The starting design was a 113-residue nanobody that lay against helices and neighboring loops of the sporulation protein YyaC. Each effect described here was inferred by comparing predicted complexes, so structures and outcomes alike were computed rather than measured.

Target sequence: MDILKISYNNLNAISKISEVLRDIVNEDTLIVCIGSDRVLADSLAPMIGSILEKSTIRNKIFGVLGDSIHALNLEQKIQAIKNNYPNSNIIAIDACISKISDKGTIIISNKPVKPGLGVDKKLLEVGDYSIVGIIGRNKYDIYDTSDPELILDLADVISKSLISILLEKEERMIV

Starting nanobody: EVQLVESGGGVVQPGGSLRLSCVASRIIVSDKIMAWYRQTPGNQRDWLATIFFNGITFYADSVKGRFTVSRDNAKNTVYLQMNSLRPEDTALYYCRDFLNNYWGQGTLVTVSS

Computed backbone of the complex, before any changes:
Amino acid sequence: MDILKISYNNLNAISKISEVLRDIVNEDTLIVCIGSDRVLADSLAPMIGSILEKSTIRNKIFGVLGDSIHALNLEQKIQAIKNNYPNSNIIAIDACISKISDKGTIIISNKPVKPGLGVDKKLLEVGDYSIVGIIGRNKYDIYDTSDPELILDLADVISKSLISILLEKEERMIV
Amino acid sequence: EVQLVESGGGVVQPGGSLRLSCVASRIIVSDKIMAWYRQTPGNQRDWLATIFFNGITFYADSVKGRFTVSRDNAKNTVYLQMNSLRPEDTALYYCRDFLNNYWGQGTLVTVSS
Repeated sequence: MDILKISYNNLNAISKISEVLRDIVNEDTLIVCIGSDRVLADSLAPMIGSILEKSTIRNKIFGVLGDSIHALNLEQKIQAIKNNYPNSNIIAIDACISKISDKGTIIISNKPVKPGLGVDKKLLEVGDYSIVGIIGRNKYDIYDTSDPELILDLADVISKSLISILLEKEERMIV
Repeated sequence: EVQLVESGGGVVQPGGSLRLSCVASRIIVSDKIMAWYRQTPGNQRDWLATIFFNGITFYADSVKGRFTVSRDNAKNTVYLQMNSLRPEDTALYYCRDFLNNYWGQGTLVTVSS
């Protein structure tokens, strides 16, 4: 279920995450970032999406700052993605709270994310694999002054890990 | 070498305004996540504001509504407009390229009567 749990500030976080992602992602993987861009804490995933979009990776990226995938448009956006890319592998990126895992933990799993409040659990499950950043213990941590360096550091580690392995795979395909 | 050079600091009365500038060389600010911080003696640097490469901004609660971050891409410059200044805003102000961890040298703002 959980493939990797690692703190963002582990000195080997990027390399360990990239190694796990090697068997999970490829050039056809859709990267779906779920979160609102209105509150810094909930913007982790669309921040990652925007960093990836500015990089040289060729993967299709959904959910960026200014065009985010969030509770109000989730069902619509996910259905459109599945209609346009019915056979593509999806890795979902999200921020979560957890009473078990410490904030700053990055969790990679072979399970979809189940975004916040939903009406239909079948329509709320997104991704074949997931990357989740733990941002706090409860919803008040999100609304009470966010830790901007935590959110930005999580985004940096996750985005660099994805870019590293996806560019590596692109180089091997061209040779 | 990347350089970030802050300017525009000075002495101002409470209620006054200042505009800080951060001129960058060897990076393009519109491609970066740029941030403003401040530091008082004996304390860690406090985050104030961030501007993303797509123009979206975030602010610390302590400055929201009084400070505005912006940029001029043609001048490769990031700005911090500070209004309704208070004595507690007295600090050394830094510009940062957040993900690459480049810092400027800082510009001093003193708010006193």

Residues are numbered sequentially along each chain, not by an antibody scheme. The nanobody's CDR2 reached target D37, L40, M47 and L65, while CDR1 lay against target I51 and K54. Framework Y37 and CDR3 R96 both engaged target E149. All mutations were made in the nanobody, on the best design so far, called the parent sequence.

## Round 1: D31R and F53T

In CDR1, D31 formed a salt bridge with target K54, and in CDR2, F53 packed against target S50, I51 and K54. When D31R and F53T were modeled, the complex was greatly destabilized. No reliable pose emerged. Arginine may have repelled the lysine, although the loss of the ring could also have contributed.

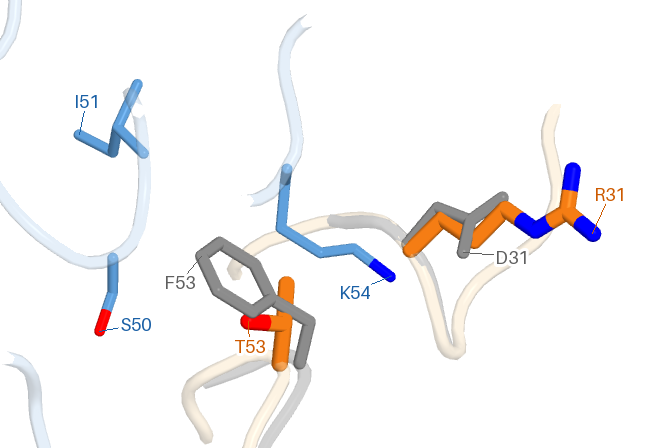
D31R and F53T overlaid on the parent pose near target S50, I51 and K54, with old side chains gray, new ones orange and target residues blue. Dashes in these pictures mark polar contacts in a single prediction; a bond that most other predictions lack is treated as absent in the text.

## Round 2: N54A and F58L

Within CDR2, N54 hydrogen-bonded to the backbone of target L65, and F58 rested on target L40. For the N54A/F58L variant, predicted affinity declined. Its placement was uncertain, but alanine cannot make that side-chain bond, and leucine offers less flat surface for packing.

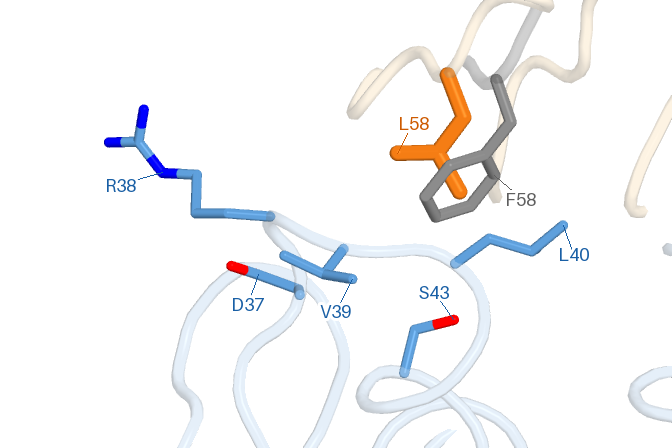
F58L beside target D37, R38, V39, L40 and S43.

## Round 3: F58V and F98Y

Here F58, on target L40, was changed together with CDR3 F98, on target L152. Introducing F58V and F98Y decreased predicted affinity. The binding mode was again unresolved. Valine may have been too short, or the tyrosine hydroxyl unwelcome in a nonpolar contact.

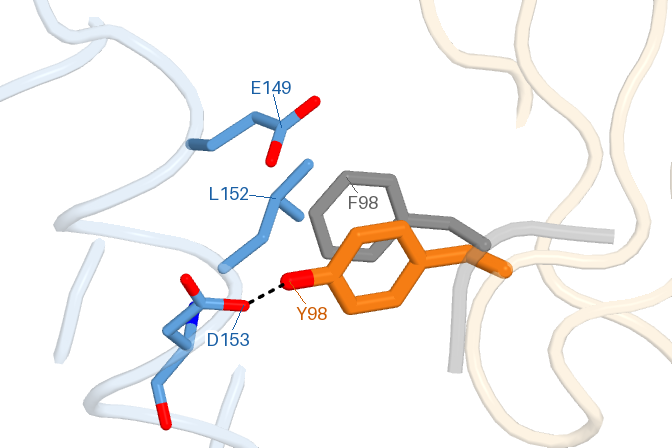
F98Y near target E149, L152 and D153.

## Round 4: I33V and I56V

I33 in CDR1 touched target I51, and I56 in CDR2 touched target D37 and L65. When I33V and I56V were modeled, stability was essentially unaffected, and the parent sequence was retained. V33 had no consistent partner and V56 only grazed target L65, suggesting that the trimmed methyl groups had contributed little in this pose.

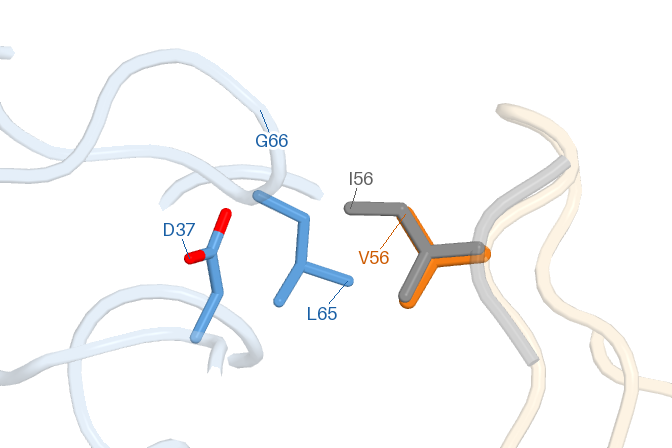
I56V near target D37, L65 and G66.

## Round 5: F53Q and F58H

Two CDR2 rings were replaced: F53, against target S50, I51 and K54, and F58, against target L40. For the F53Q/F58H variant, predicted affinity improved, and it became the parent sequence.

H58 hydrogen-bonded to the backbone of target D37 and packed against target R38, V39 and L40, whereas Q53 only brushed target K54 and L65. The nanobody shifted, losing the D31 salt bridge as I33 moved from target I51 to L65 and framework W47 reached target L40. A ring able to hydrogen-bond plausibly suited the exposed loop backbone, although neither mutation was tested alone.

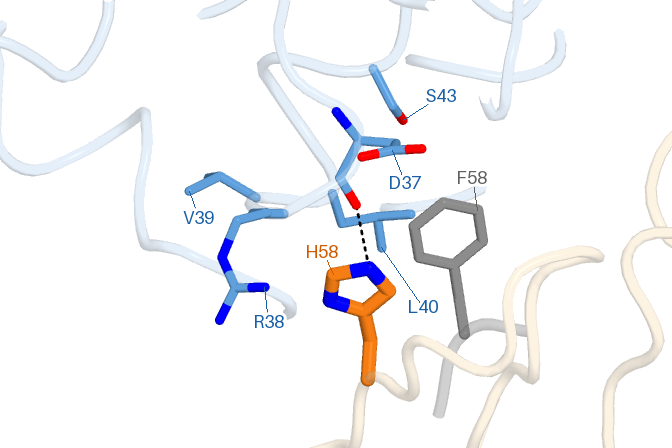
F58H beside target D37, R38, V39, L40 and S43.

## Round 6: I56H and N100D

I56 now lay against target D37 and R38, while N100 in CDR3 had no lasting contact. Introducing I56H and N100D increased predicted affinity, and both were carried forward. H56 kept the packing and added a hydrogen bond to target D37, and D100 formed a salt bridge with target K54. Each supplied a polar partner for a charged residue, so either or both could have helped.

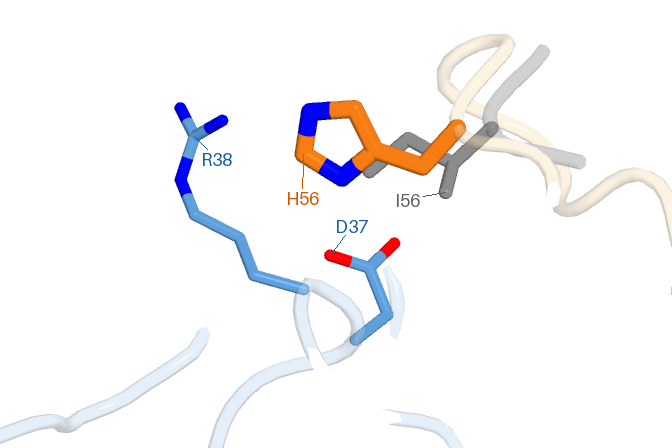
I56H beside target D37 and R38.

## Round 7: F52S and L99Y

F52 in CDR2 was surrounded by target D37, L40, S43, M47 and L65, and L99 in CDR3 touched target M47. When F52S and L99Y were modeled, the complex was strongly destabilized. No pose could be trusted. Serine probably left a nonpolar space unfilled, and tyrosine may have crowded the methionine.

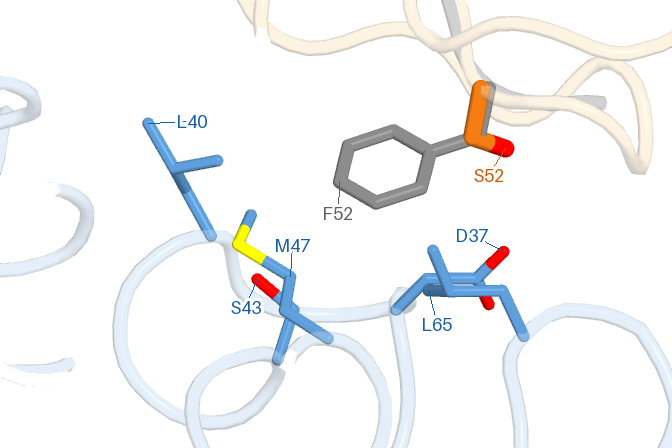
F52S overlaid on the parent pose among target D37, L40, S43, M47 and L65.

## Round 8: F52L

The same ring, reaching across target L40, M47 and L65, was next replaced alone. For the F52L variant, predicted affinity fell sharply. The prediction did not settle on a binding mode. Because leucine is also hydrophobic, the site appeared to need the size and flat shape of phenylalanine.

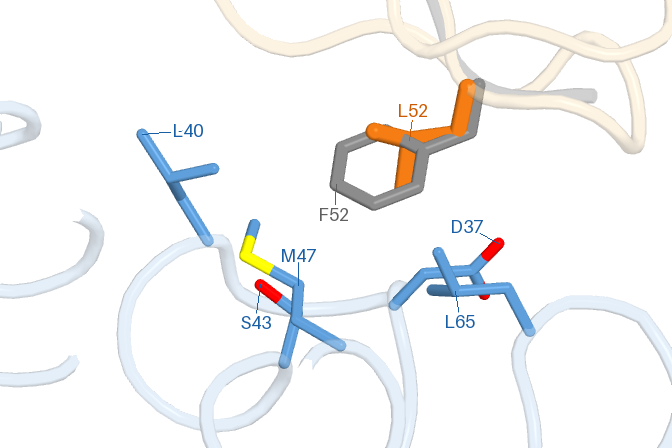
F52L overlaid on the parent pose among target D37, L40, S43, M47 and L65.

## Round 9: H56T and H58Y

H56 and H58 both hydrogen-bonded to target D37 and packed along its loop. Introducing H56T and H58Y greatly decreased predicted affinity. The nanobody adopted a different pose, with T56 on target L65 and Y58 on target L40 and M47. Both bonds were gone, suggesting that the histidines had anchored the loop through a geometry these other polar side chains did not reproduce.

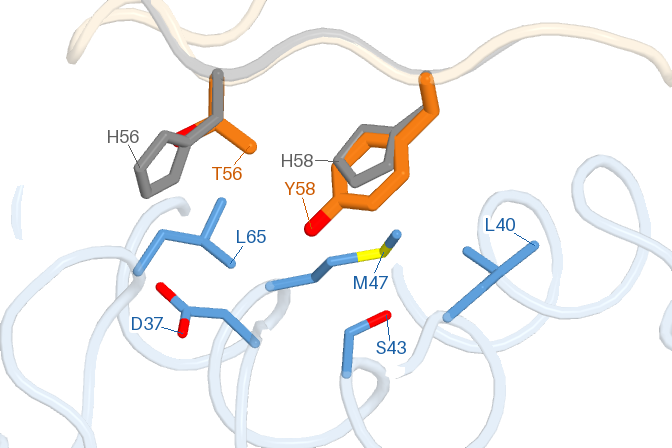
H56T and H58Y near target D37, L40, S43, M47 and L65, with the parent overlaid on the new pose.

## Round 10: Q53F and D100G

Q53 made only glancing contact with target L65, while D100 paired with target K54. When Q53F and D100G were modeled, the complex was much less stable. F53 regained its packing on target S50, I51 and K54, but G100 had no steady contact. The restored ring apparently did not make up for the missing salt bridge.

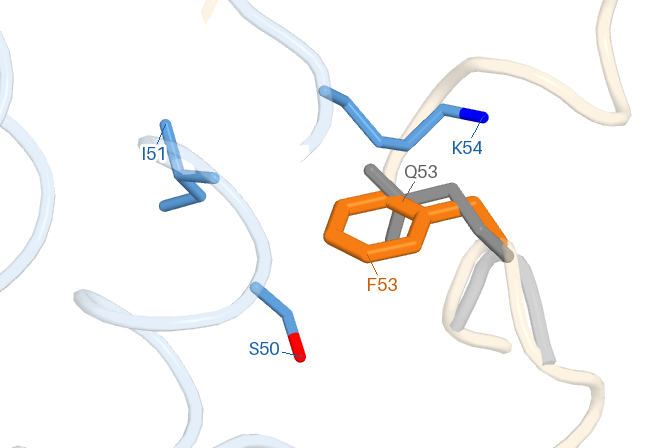
Q53F near target S50, I51 and K54, with the parent overlaid on the new pose.

## Round 11: L99G

L99 packed against target M47. For the L99G variant, predicted affinity dropped steeply. The pose was unreliable. Glycine probably removed useful nonpolar cover from the methionine and may also have loosened CDR3.

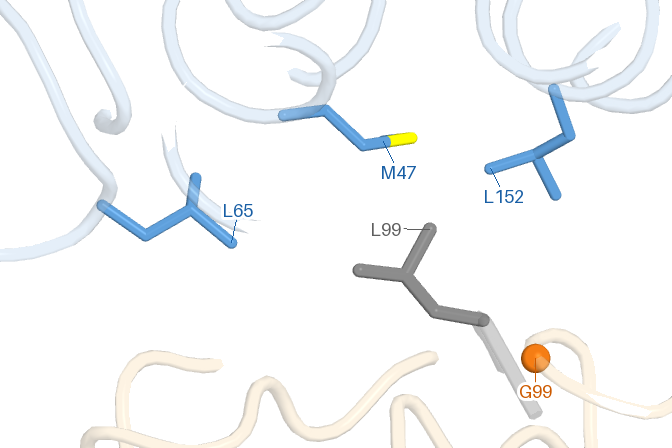
L99G near target M47, L65 and L152.

## Round 12: Q53I and R96F

Q53 grazed target L65, and R96 formed a salt bridge with target E149. Introducing Q53I and R96F severely decreased predicted affinity. No dependable placement was found. Leaving the glutamate without its positive partner was a likely cause, though Q53I could not be excluded.

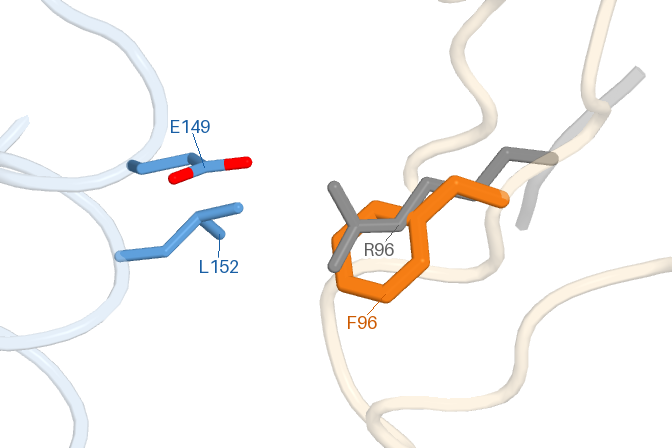
R96F near target E149 and L152.

## Round 13: D100S

D100, the partner of target K54, was now changed alone. When D100S was modeled, the complex was greatly destabilized. S100 found no stable contact, and H56 lost its packing on target R38. A small neutral side chain apparently could not replace the charge, supporting a role for D100 in rounds 6 and 10.

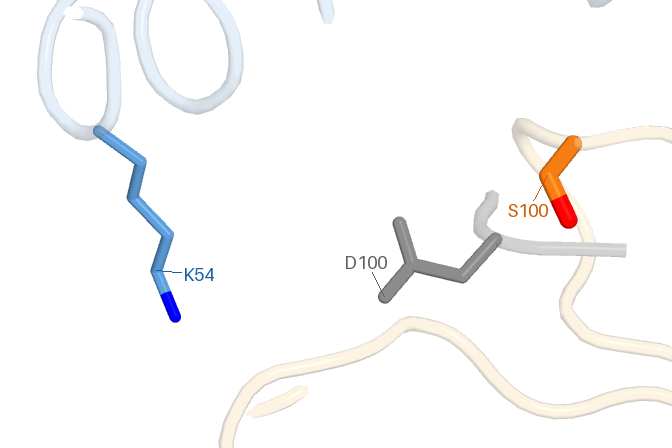
D100S near target K54.

## Round 14: F52A and F98L

F52 filled the space among target L40, M47 and L65, while F98 covered target M47, P148 and L152. For the F52A/F98L variant, predicted affinity declined steeply. The pose shifted, leaving A52 just brushing target R38 and L98 on target L40 and P148. Neither touched target M47, suggesting that the smaller side chains could not hold the hydrophobic center in register.

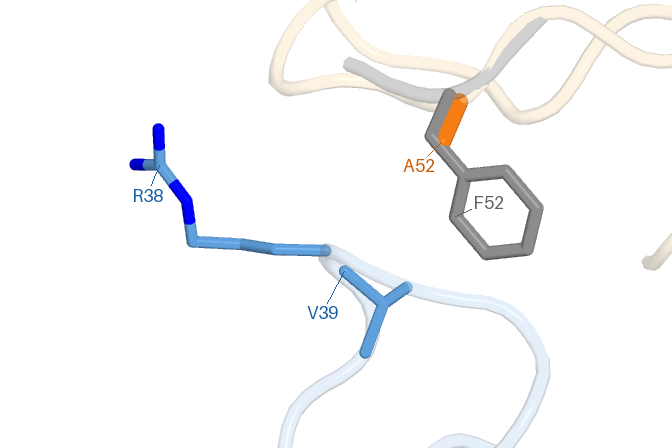
F52A near target R38 and V39, with the parent overlaid on the new pose.

## Round 15: N54G

By this stage, N54 hydrogen-bonded to target D37. Introducing N54G increased predicted affinity, and the variant became the parent sequence. G54 made only faint contact with that aspartate, so the contacts did not explain the gain. Glycine may have eased the CDR2 turn by allowing backbone angles unfavorable to asparagine or alanine.

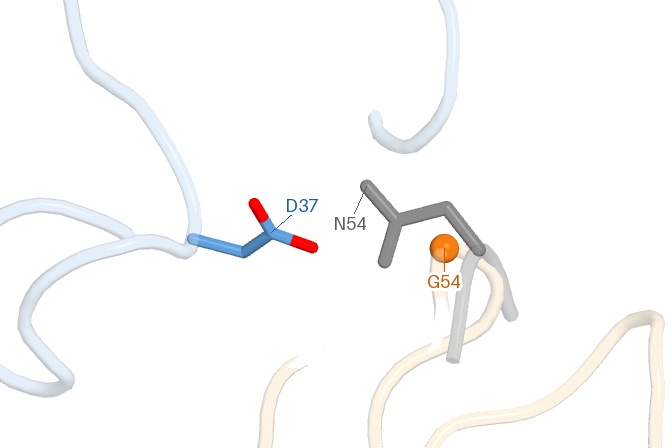
N54G near target D37.

## Round 16: D31K and N101S

Neither D31 in CDR1 nor N101 in CDR3 consistently touched the target. When D31K and N101S were modeled, the complex was destabilized. The new residues also lacked steady contacts, but F98 lost its packing on target P148. The cause was unclear and may have been an indirect change in loop shape.

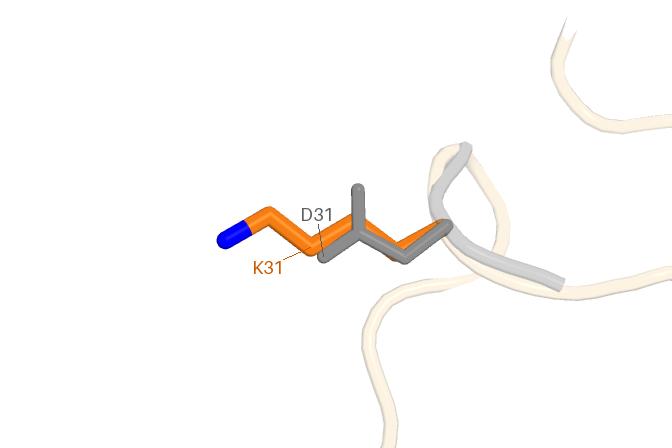
D31K, with no target residue close enough to be drawn.

## Round 17: Y59E and F98K

Y59 in CDR2 made a backbone hydrogen bond with target T145, and F98 lay on target M47, P148 and L152. For the Y59E/F98K variant, predicted affinity fell sharply. Its position on the target was uncertain. Placing a charged lysine on a nonpolar patch was probably costly, although Y59E may have contributed.

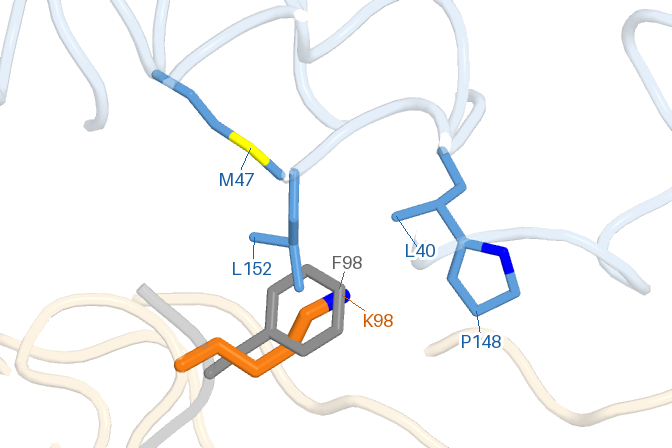
F98K overlaid on the parent pose near target L40, M47, P148 and L152.

## Round 18: Q53F and H58F

Q53 packed on target L65, and H58 bonded to the backbone of target D37. Introducing Q53F and H58F, which reversed round 5, decreased predicted affinity. The nanobody shifted, with F53 back on target S50, I51 and K54, F58 on target L40, S43, M47 and L65, and the D31 salt bridge restored. These contacts apparently did not offset the loss of the histidine's bond and of I33 packing on target M47 and L65.

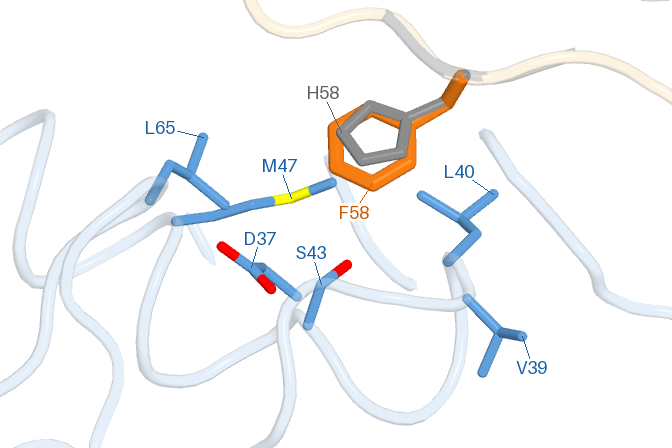
H58F near target D37, V39, L40, S43, M47 and L65, with the parent overlaid on the new pose.

## What the predictions favor

The best design came from round 15 and carried F53Q, N54G, I56H, H58 in place of F58, and N100D. It was predicted to bind far better than the starting nanobody, with a confidently modeled interface.

Final nanobody: EVQLVESGGGVVQPGGSLRLSCVASRIIVSDKIMAWYRQTPGNQRDWLATIFQGGHTHYADSVKGRFTVSRDNAKNTVYLQMNSLRPEDTALYYCRDFLDNYWGQGTLVTVSS

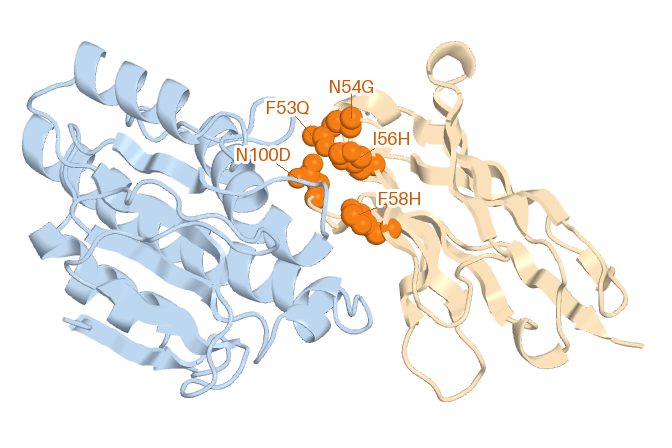
The final complex, with the target pale blue, the nanobody pale orange and side chains that differ from the start shown as orange spheres.

The predictions favored a hydrophobic center bordered by polar contacts. Target L40, M47, L65, P148 and L152 were covered by nanobody F52, F98 and L99, supported by I33 and W47. Position 52 called for a large aromatic ring and position 99 for nonpolar bulk, while the preference for phenylalanine at 98 rested only on paired mutations.

At the border, the target's D37 loop favored histidines at nanobody positions 56 and 58, with glycine at 54 and glutamine at 53 nearby. Target E149 was met by nanobody R96 and Y37. Aspartate was favored at nanobody position 100, although its salt bridge with target K54 was not among the final model's contacts. The changes to avoid were shrinking the central hydrophobic side chains, placing charge among them, and trading the border's hydrogen bonds or charges for packing alone.